The target is ribosome-recycling factor.

Target sequence: MAKPELNKYKDRMDKAVAALKDDFSGLRTGRASASLLDQIVVDAYGSTMGITSCAAISVPEPRMINVNVWDKGLVIAVEKAIRNSGLGLNPITDGTTLRVPIPALTEERRKDLVKVAGKYAETQRIAVRNVRREAMDDLKKAEKASEISEDEEKKGGTEVQGFTDAAIKRIDEMLKSKEVEIMQV

Starting minibinder: SDEVEILEKIAEILRKIMRFLVIIIMYDEDITEEEIDRIVEIIEELSDAEEEIMEEIFKVREEEQ

Modelled complex:
Amino acid sequence: MAKPELNKYKDRMDKAVAALKDDFSGLRTGRASASLLDQIVVDAYGSTMGITSCAAISVPEPRMINVNVWDKGLVIAVEKAIRNSGLGLNPITDGTTLRVPIPALTEERRKDLVKVAGKYAETQRIAVRNVRREAMDDLKKAEKASEISEDEEKKGGTEVQGFTDAAIKRIDEMLKSKEVEIMQV
Amino acid sequence: SDEVEILEKIAEILRKIMRFLVIIIMYDEDITEEEIDRIVEIIEELSDAEEEIMEEIFKVREEEQ
């Protein structure tokens, strides 16, 4: 089996790690982040635009977002968009600046989010193990069909196990880091 | 294959639902702790369903080879 064929299994394992990274991006802490507002859309003069096209977003404090609206005429529209976003945010208007307090997460909610993070990681570990299982089956079939030698099967299996171990280790490291981040006060 | 693509789309939808439920846990100040416990249970069920979909994708790929 040629090296490009084993690389397809590594790529699929890397996709599982990428999916976990995407899942963890949705587990926000109680700390403010400019990216929290990225998906908000403002009704500006009869058309829609993203909030980052209407305002400068900054994070002056751990649980506060400042939204400095470029156009004074859009302040009310931006405030309404934030308030109606479904994120539970209650902006305070001060001229062209909107101050957006981020509610603190209770310890109980943090523990619940850690539990969700653990479940996300386990799902992707299962995905990685399924890829390993397929790769080992494919190597065995190729050896049985005399397409590769027993030595080539063994070397391929060792390489696939290496990919697996690396992906699982990365998932475990990502989970530990996310758990610390979520529990951080 | 078409079957794998359909299953992958279903898994993507499940993940989007889980993300929405997590937003409720993080930001809804009016929701009770009992309601949050129920939401966590739903997330776990959706995650289990995603895992079943991943296993089915493995089986379909194995049959296609």

Every structure described here is computed, and every effect on binding is inferred from those models rather than measured.

## Variant 1: E29R

E29R is predicted to be neutral. This binder position lies in the loop between the two helices, and both glutamate and arginine rest against the target's P103. The contact survives a charge reversal, which suggests that it depends more on the side chain's hydrocarbon stem than on its tip. The starting design remains the running best.

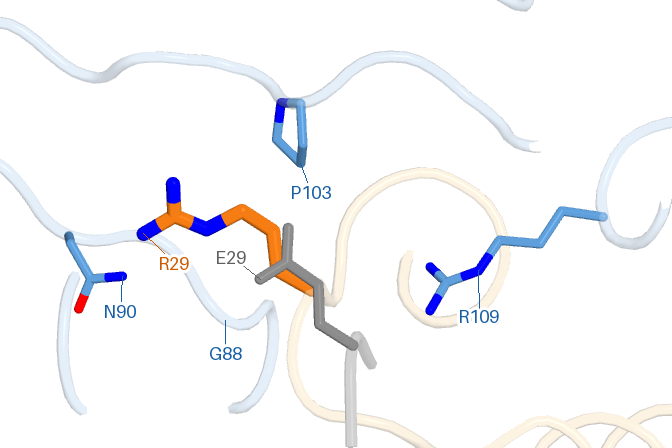
E29R near the target's P103 and R109, with the old side chain in gray, the new one in orange and target residues in blue. These views use one predicted model apiece and draw its polar contacts as dashes; the description keeps to bonds found in a majority of the models.

## Variant 2: I24T, E29K, D37N, I43Q

Together, I24T, E29K, D37N and I43Q are expected to reduce affinity sharply. The variant cannot be placed reliably on the target, so only the old contacts offer clues. In the running best, I24 grazes the target's R109, E29 meets P103, D37 lies near the similarly charged D112, and I43 rests on V116. Making both isoleucines polar could weaken hydrophobic packing, but no single mutation can be blamed, and none is kept.

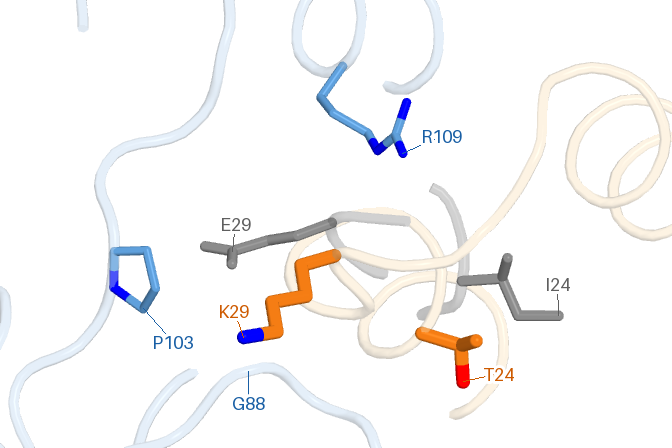
E29K and I24T, shown with the target's G88, P103 and R109.

## Variant 3: M26S, Y27F, D37Y, M54H

The combination of M26S, Y27F, D37Y and M54H is predicted to be strongly deleterious. Again, the modelling yields no trustworthy binding arrangement. Before mutation, M26 fits against the target's L27, R28 and L113, Y27 against L36 and L87, and M54 against T123 and A127, while D37 sits near D112. Serine and histidine may be poor substitutes for methionine on these largely nonpolar surfaces, though their effects cannot be separated from the rest. The variant is discarded.

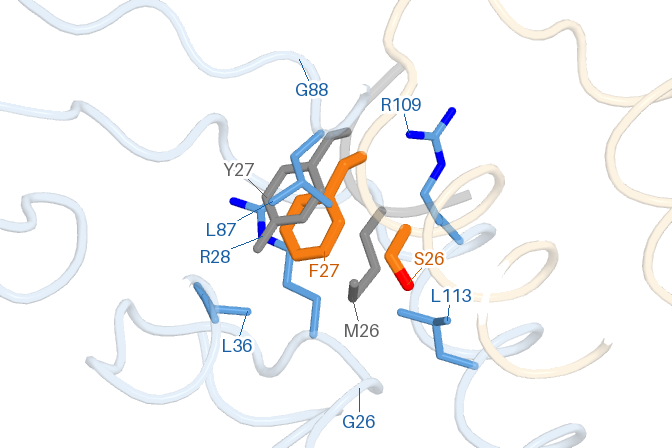
Y27F and M26S beside the target's R28, L36, L87 and L113.

## Variant 4: D48Q

D48Q leaves predicted affinity essentially unchanged. On the binder's second helix, D48 forms a salt bridge with the target's K119, whereas glutamine finds no consistent partner. The binder's S47 and E51 also lose their interactions with K119, and E44 moves into contact with it. A flexible lysine with several acidic neighbours may simply not depend on any one pairing. D48 stays.

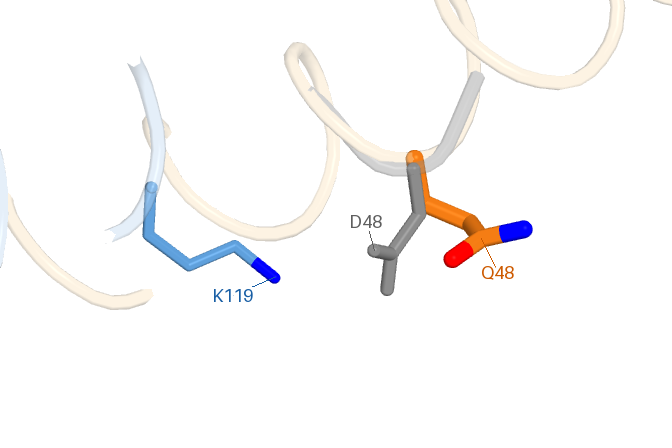
D48Q and the target's K119.

## Variant 5: V22L, I36D, S47N, M54L

A large loss of affinity is expected from V22L, I36D, S47N and M54L together. The binder's V22 touches the target's L27, and leucine extends that contact to V116 and Y120. N47 preserves the serine's contact with K119 and its hydrogen bond to T123.

Other changes look less favorable. I36D replaces packing against the target's R109 with a negative charge near D112, and L54 only skims the T123 and A127 surface that methionine covers. The binder's I25 also loses L113, although it gains packing against R109. Repulsion and looser packing are plausible causes, but the mutations are confounded. None is carried forward.

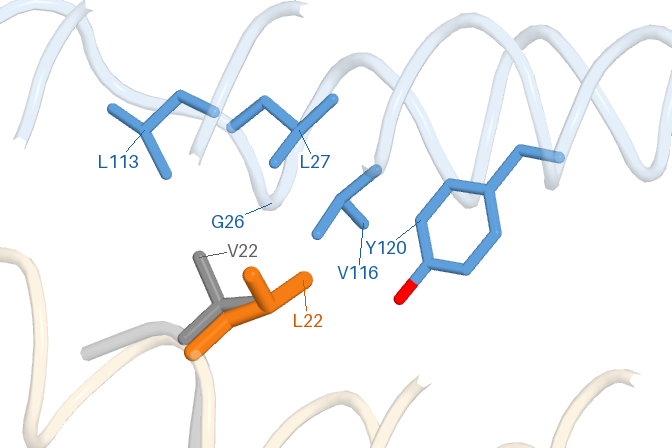
V22L among the target's L27, L113, V116 and Y120.

## Variant 6: V22I

On its own, V22I is predicted to be strongly deleterious. Isoleucine at this first-helix position keeps valine's contact with the target's L27 and adds V116 and Y120, so the contacts do not explain the loss. One possibility is that the site has little room for a larger side chain, which would also fit the previous variant containing leucine. Touching more of the target does not guarantee a better fit, and V22 is retained.

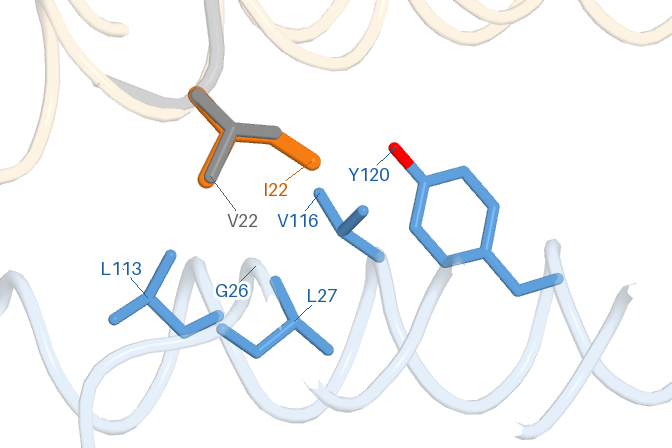
V22I with the target's L27, V116 and Y120 nearby.

## Variant 7: R19F, I24Y, I43Y, E44Q

Combining R19F, I24Y, I43Y and E44Q is expected to reduce affinity greatly. The position of the bound variant is too uncertain to interpret. R19F removes the charge behind a salt bridge to the target's D22, and I43Y puts a bulky ring where isoleucine meets V116. The original I24 and E44 make only glancing contacts, with the target's R109 and with K115 and K119, respectively. Crowding by the aromatic rings is a possible cause, and the running best is unchanged.

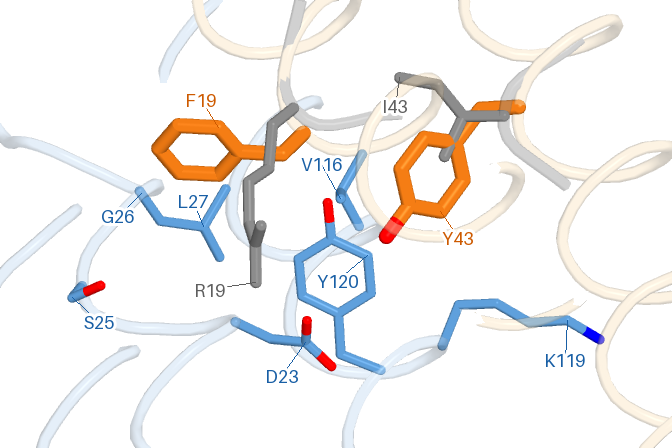
R19F and I43Y near the target's D23, V116 and Y120, with the variant overlaid on the earlier design's pose.

## Variant 8: F58S

The prediction for F58S is neutral. Toward the end of the binder's second helix, phenylalanine lies against the target's R133 and E134, while serine instead hydrogen-bonds to R133. This charged surface appears to have no particular need for an aromatic ring. With no clear gain, F58 stays.

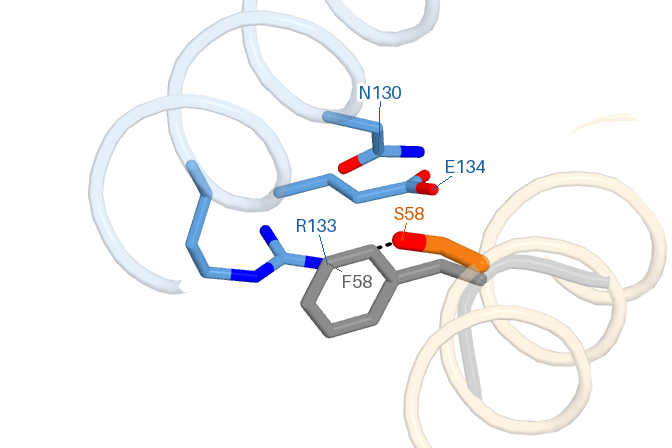
F58S opposite the target's N130, R133 and E134.

## Variant 9: E62I

E62I is predicted to be beneficial. Near the binder's C-terminus, E62 places a negative charge close to the target's D137. Isoleucine removes that charge and settles against E134 and D137, so relief of repulsion and added packing may both contribute. Even acidic residues have methylene groups on which a nonpolar side chain can rest.

Elsewhere, the binder's M54 gains contact with the target's I126, while E51 loses its salt bridge to K119 and its packing against T123. This variant becomes the running best.

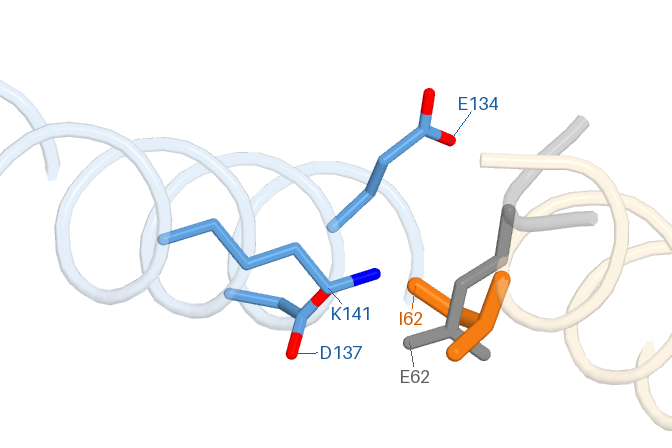
E62I beside the target's E134, D137 and K141.

## Variant 10: I62N

Relative to the new running best, I62N is expected to reduce affinity. Asparagine only brushes the target's D137 and K141, giving up isoleucine's closer fit against E134 and D137. The binder's E51 recovers its lost interactions, but M54 loses the target's I126 and I31 loses a backbone hydrogen bond to R109. Because asparagine is also uncharged, the comparison suggests that isoleucine offers useful packing beyond the removal of a charge. I62 is kept.

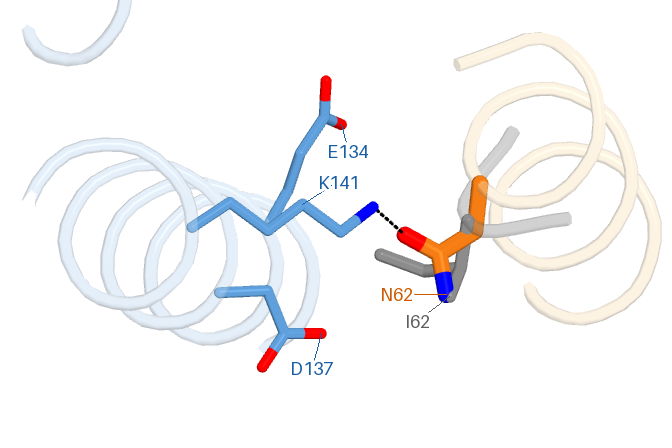
I62N with the target's E134, D137 and K141.

## Variant 11: F58A

F58A makes no appreciable difference to predicted affinity. Alanine touches the target's N130 in place of R133 and E134. Neighbouring binder residues adjust: I62 reaches the target's R133, and M54 gains a backbone hydrogen bond to N130 but loses I126, while Q65 loses a hydrogen bond to K141. Since both serine and alanine are tolerated, the ring appears dispensable. The running best still keeps F58.

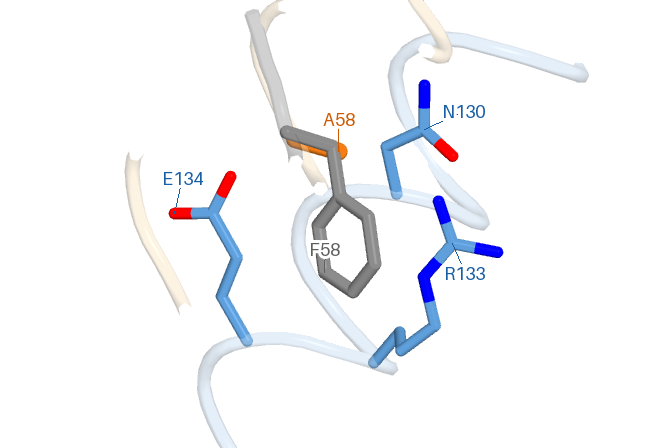
F58A facing the target's N130, R133 and E134.

## Variant 12: D2K

D2K is predicted to be neutral. Neither side chain makes a lasting target contact from the start of the binder's first helix, which probably explains the tolerance of a charge reversal. Farther away, the binder's I31 loses its hydrogen bond to the target's R109 and I36 loses contact with D112, without an evident overall cost. The mutation is not adopted.

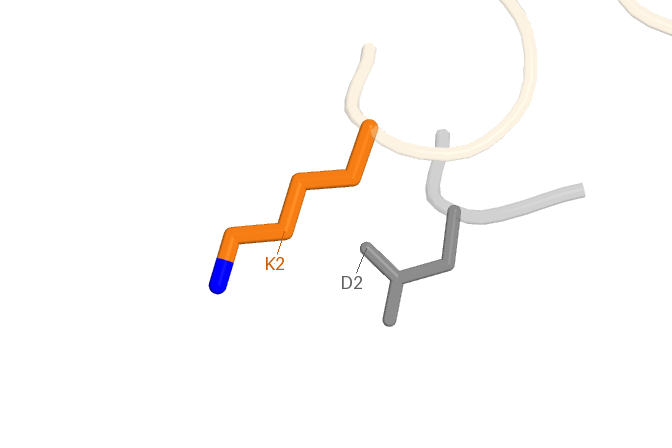
D2K, with no target residue close enough to be drawn.

## Variant 13: I25F, I43P, E50R, E51A

Expected affinity falls steeply with I25F, I43P, E50R and E51A. No dependable model of the complex emerges. In the running best, I25 lies against the target's L113 and hydrogen-bonds to R109 through its backbone, and I43 meets V116. E50 touches T123, while E51 hydrogen-bonds to T123 and contacts I126. Proline in the middle of a helix is an obvious suspect because it interrupts backbone hydrogen bonding, but the other mutations also alter interface residues. All are dropped.

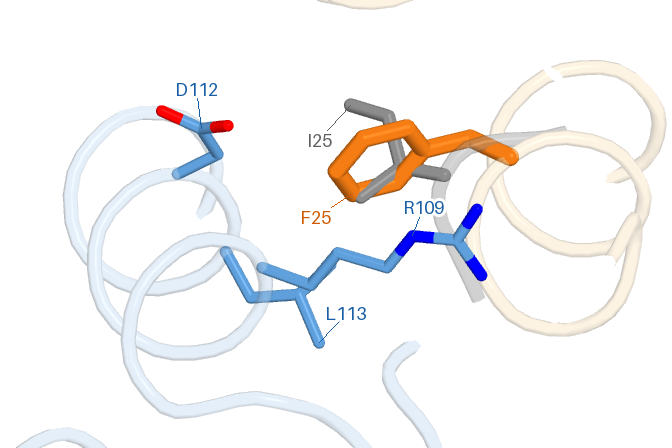
I25F near the target's R109, D112 and L113.

## Variant 14: Y27F

Taken alone, Y27F is expected to leave affinity about the same. Removing the hydroxyl costs a hydrogen bond to the target's R28, but the ring still lies against L36 and L87 and now contacts R28 too. The ring therefore seems to matter more than the hydroxyl, and Y27F is unlikely to be the sole cause of the loss in variant 3. Y27 remains.

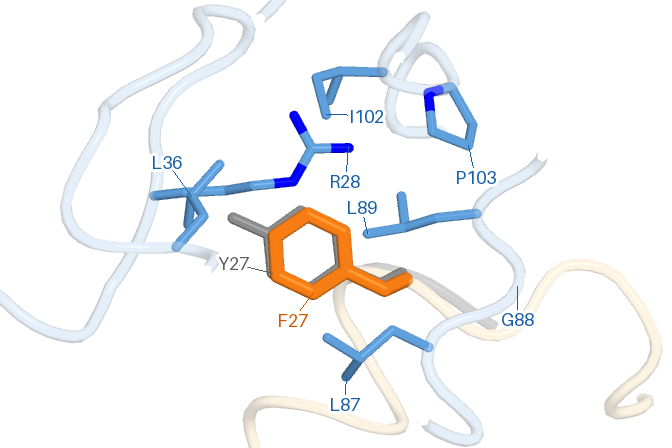
Y27F among the target's R28, L36 and L87.

## Variant 15: R19H, M26I, I31L, D37K

R19H, M26I, I31L and D37K together are expected to enhance affinity. In the running best, R19 only grazes the target's D22, D23 and Y120, whereas histidine sits against both aspartates and hydrogen-bonds to D23. I26 preserves methionine's contacts with L27, R28 and L113, and L31 keeps the loop's backbone hydrogen bond to R109. D37K replaces a negative charge near the target's E108 and D112 with a lysine that lightly touches E108.

The binder's R15 also gains a salt bridge to the target's D22 and a hydrogen bond to the backbone of A19, and M18 reaches Y120, although I23 loses L87 and M54 loses I126. Better polar pairing and less repulsion could explain the gain, but no mutation can be credited individually. All four are carried forward.

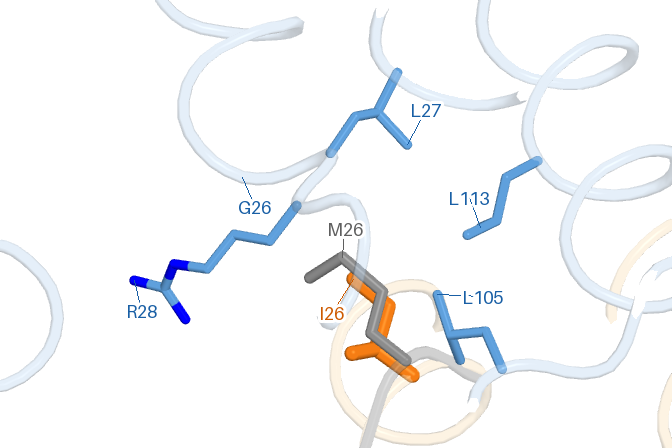
M26I beside the target's L27, R28 and L113.

## What the predictions favor

The best design overall carries R19H, M26I, I31L, D37K and E62I. It has a confidently modelled interface and is predicted to bind far better than the starting design.

Final minibinder: SDEVEILEKIAEILRKIMHFLVIIIIYDEDLTEEEIKRIVEIIEELSDAEEEIMEEIFKVRIEEQ

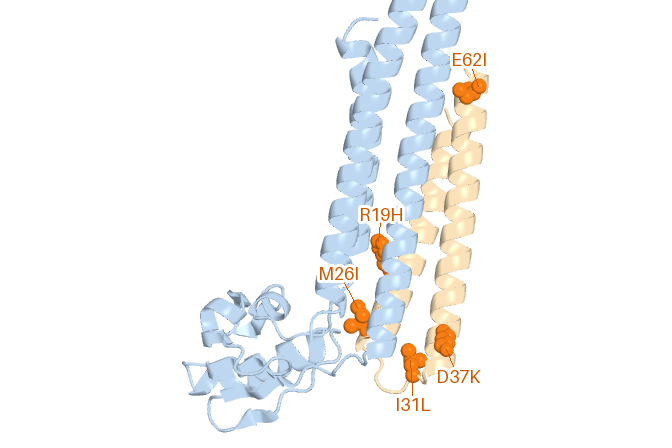
The final complex, with the target in pale blue, the binder in pale orange and side chains that differ from the start as orange spheres.

The predictions favor a closely fitted hydrophobic core. The binder's V22, I25 and I26 cover the target's L27 and L113, an aromatic ring at 27 meets L87, V40 and I43 cover V116, and M54 rests on T123 and A127. Position 22 appears to need a compact side chain, since even isoleucine is strongly disfavored. Most other core positions are changed only in combinations or not at all, so their individual requirements are less certain.

Polar contacts surround this core. The binder's R15 and H19 engage the target's D22 and D23, backbone groups at 25, 28 and 31 hold R109, and S47 and E51 hydrogen-bond to T123. Acidic residues on the second helix pair with the target's K115, K119 and R133, although the salt bridge from D48 appears expendable. Binder positions 2, 29 and 58 tolerate the single substitutions tried.

At binder position 62, the predictions favor nonpolar isoleucine over glutamate or asparagine. With less certainty, they argue against adding negative charge opposite the target's E108 and D112, introducing bulky or polar replacements in the core, and placing proline within the second helix.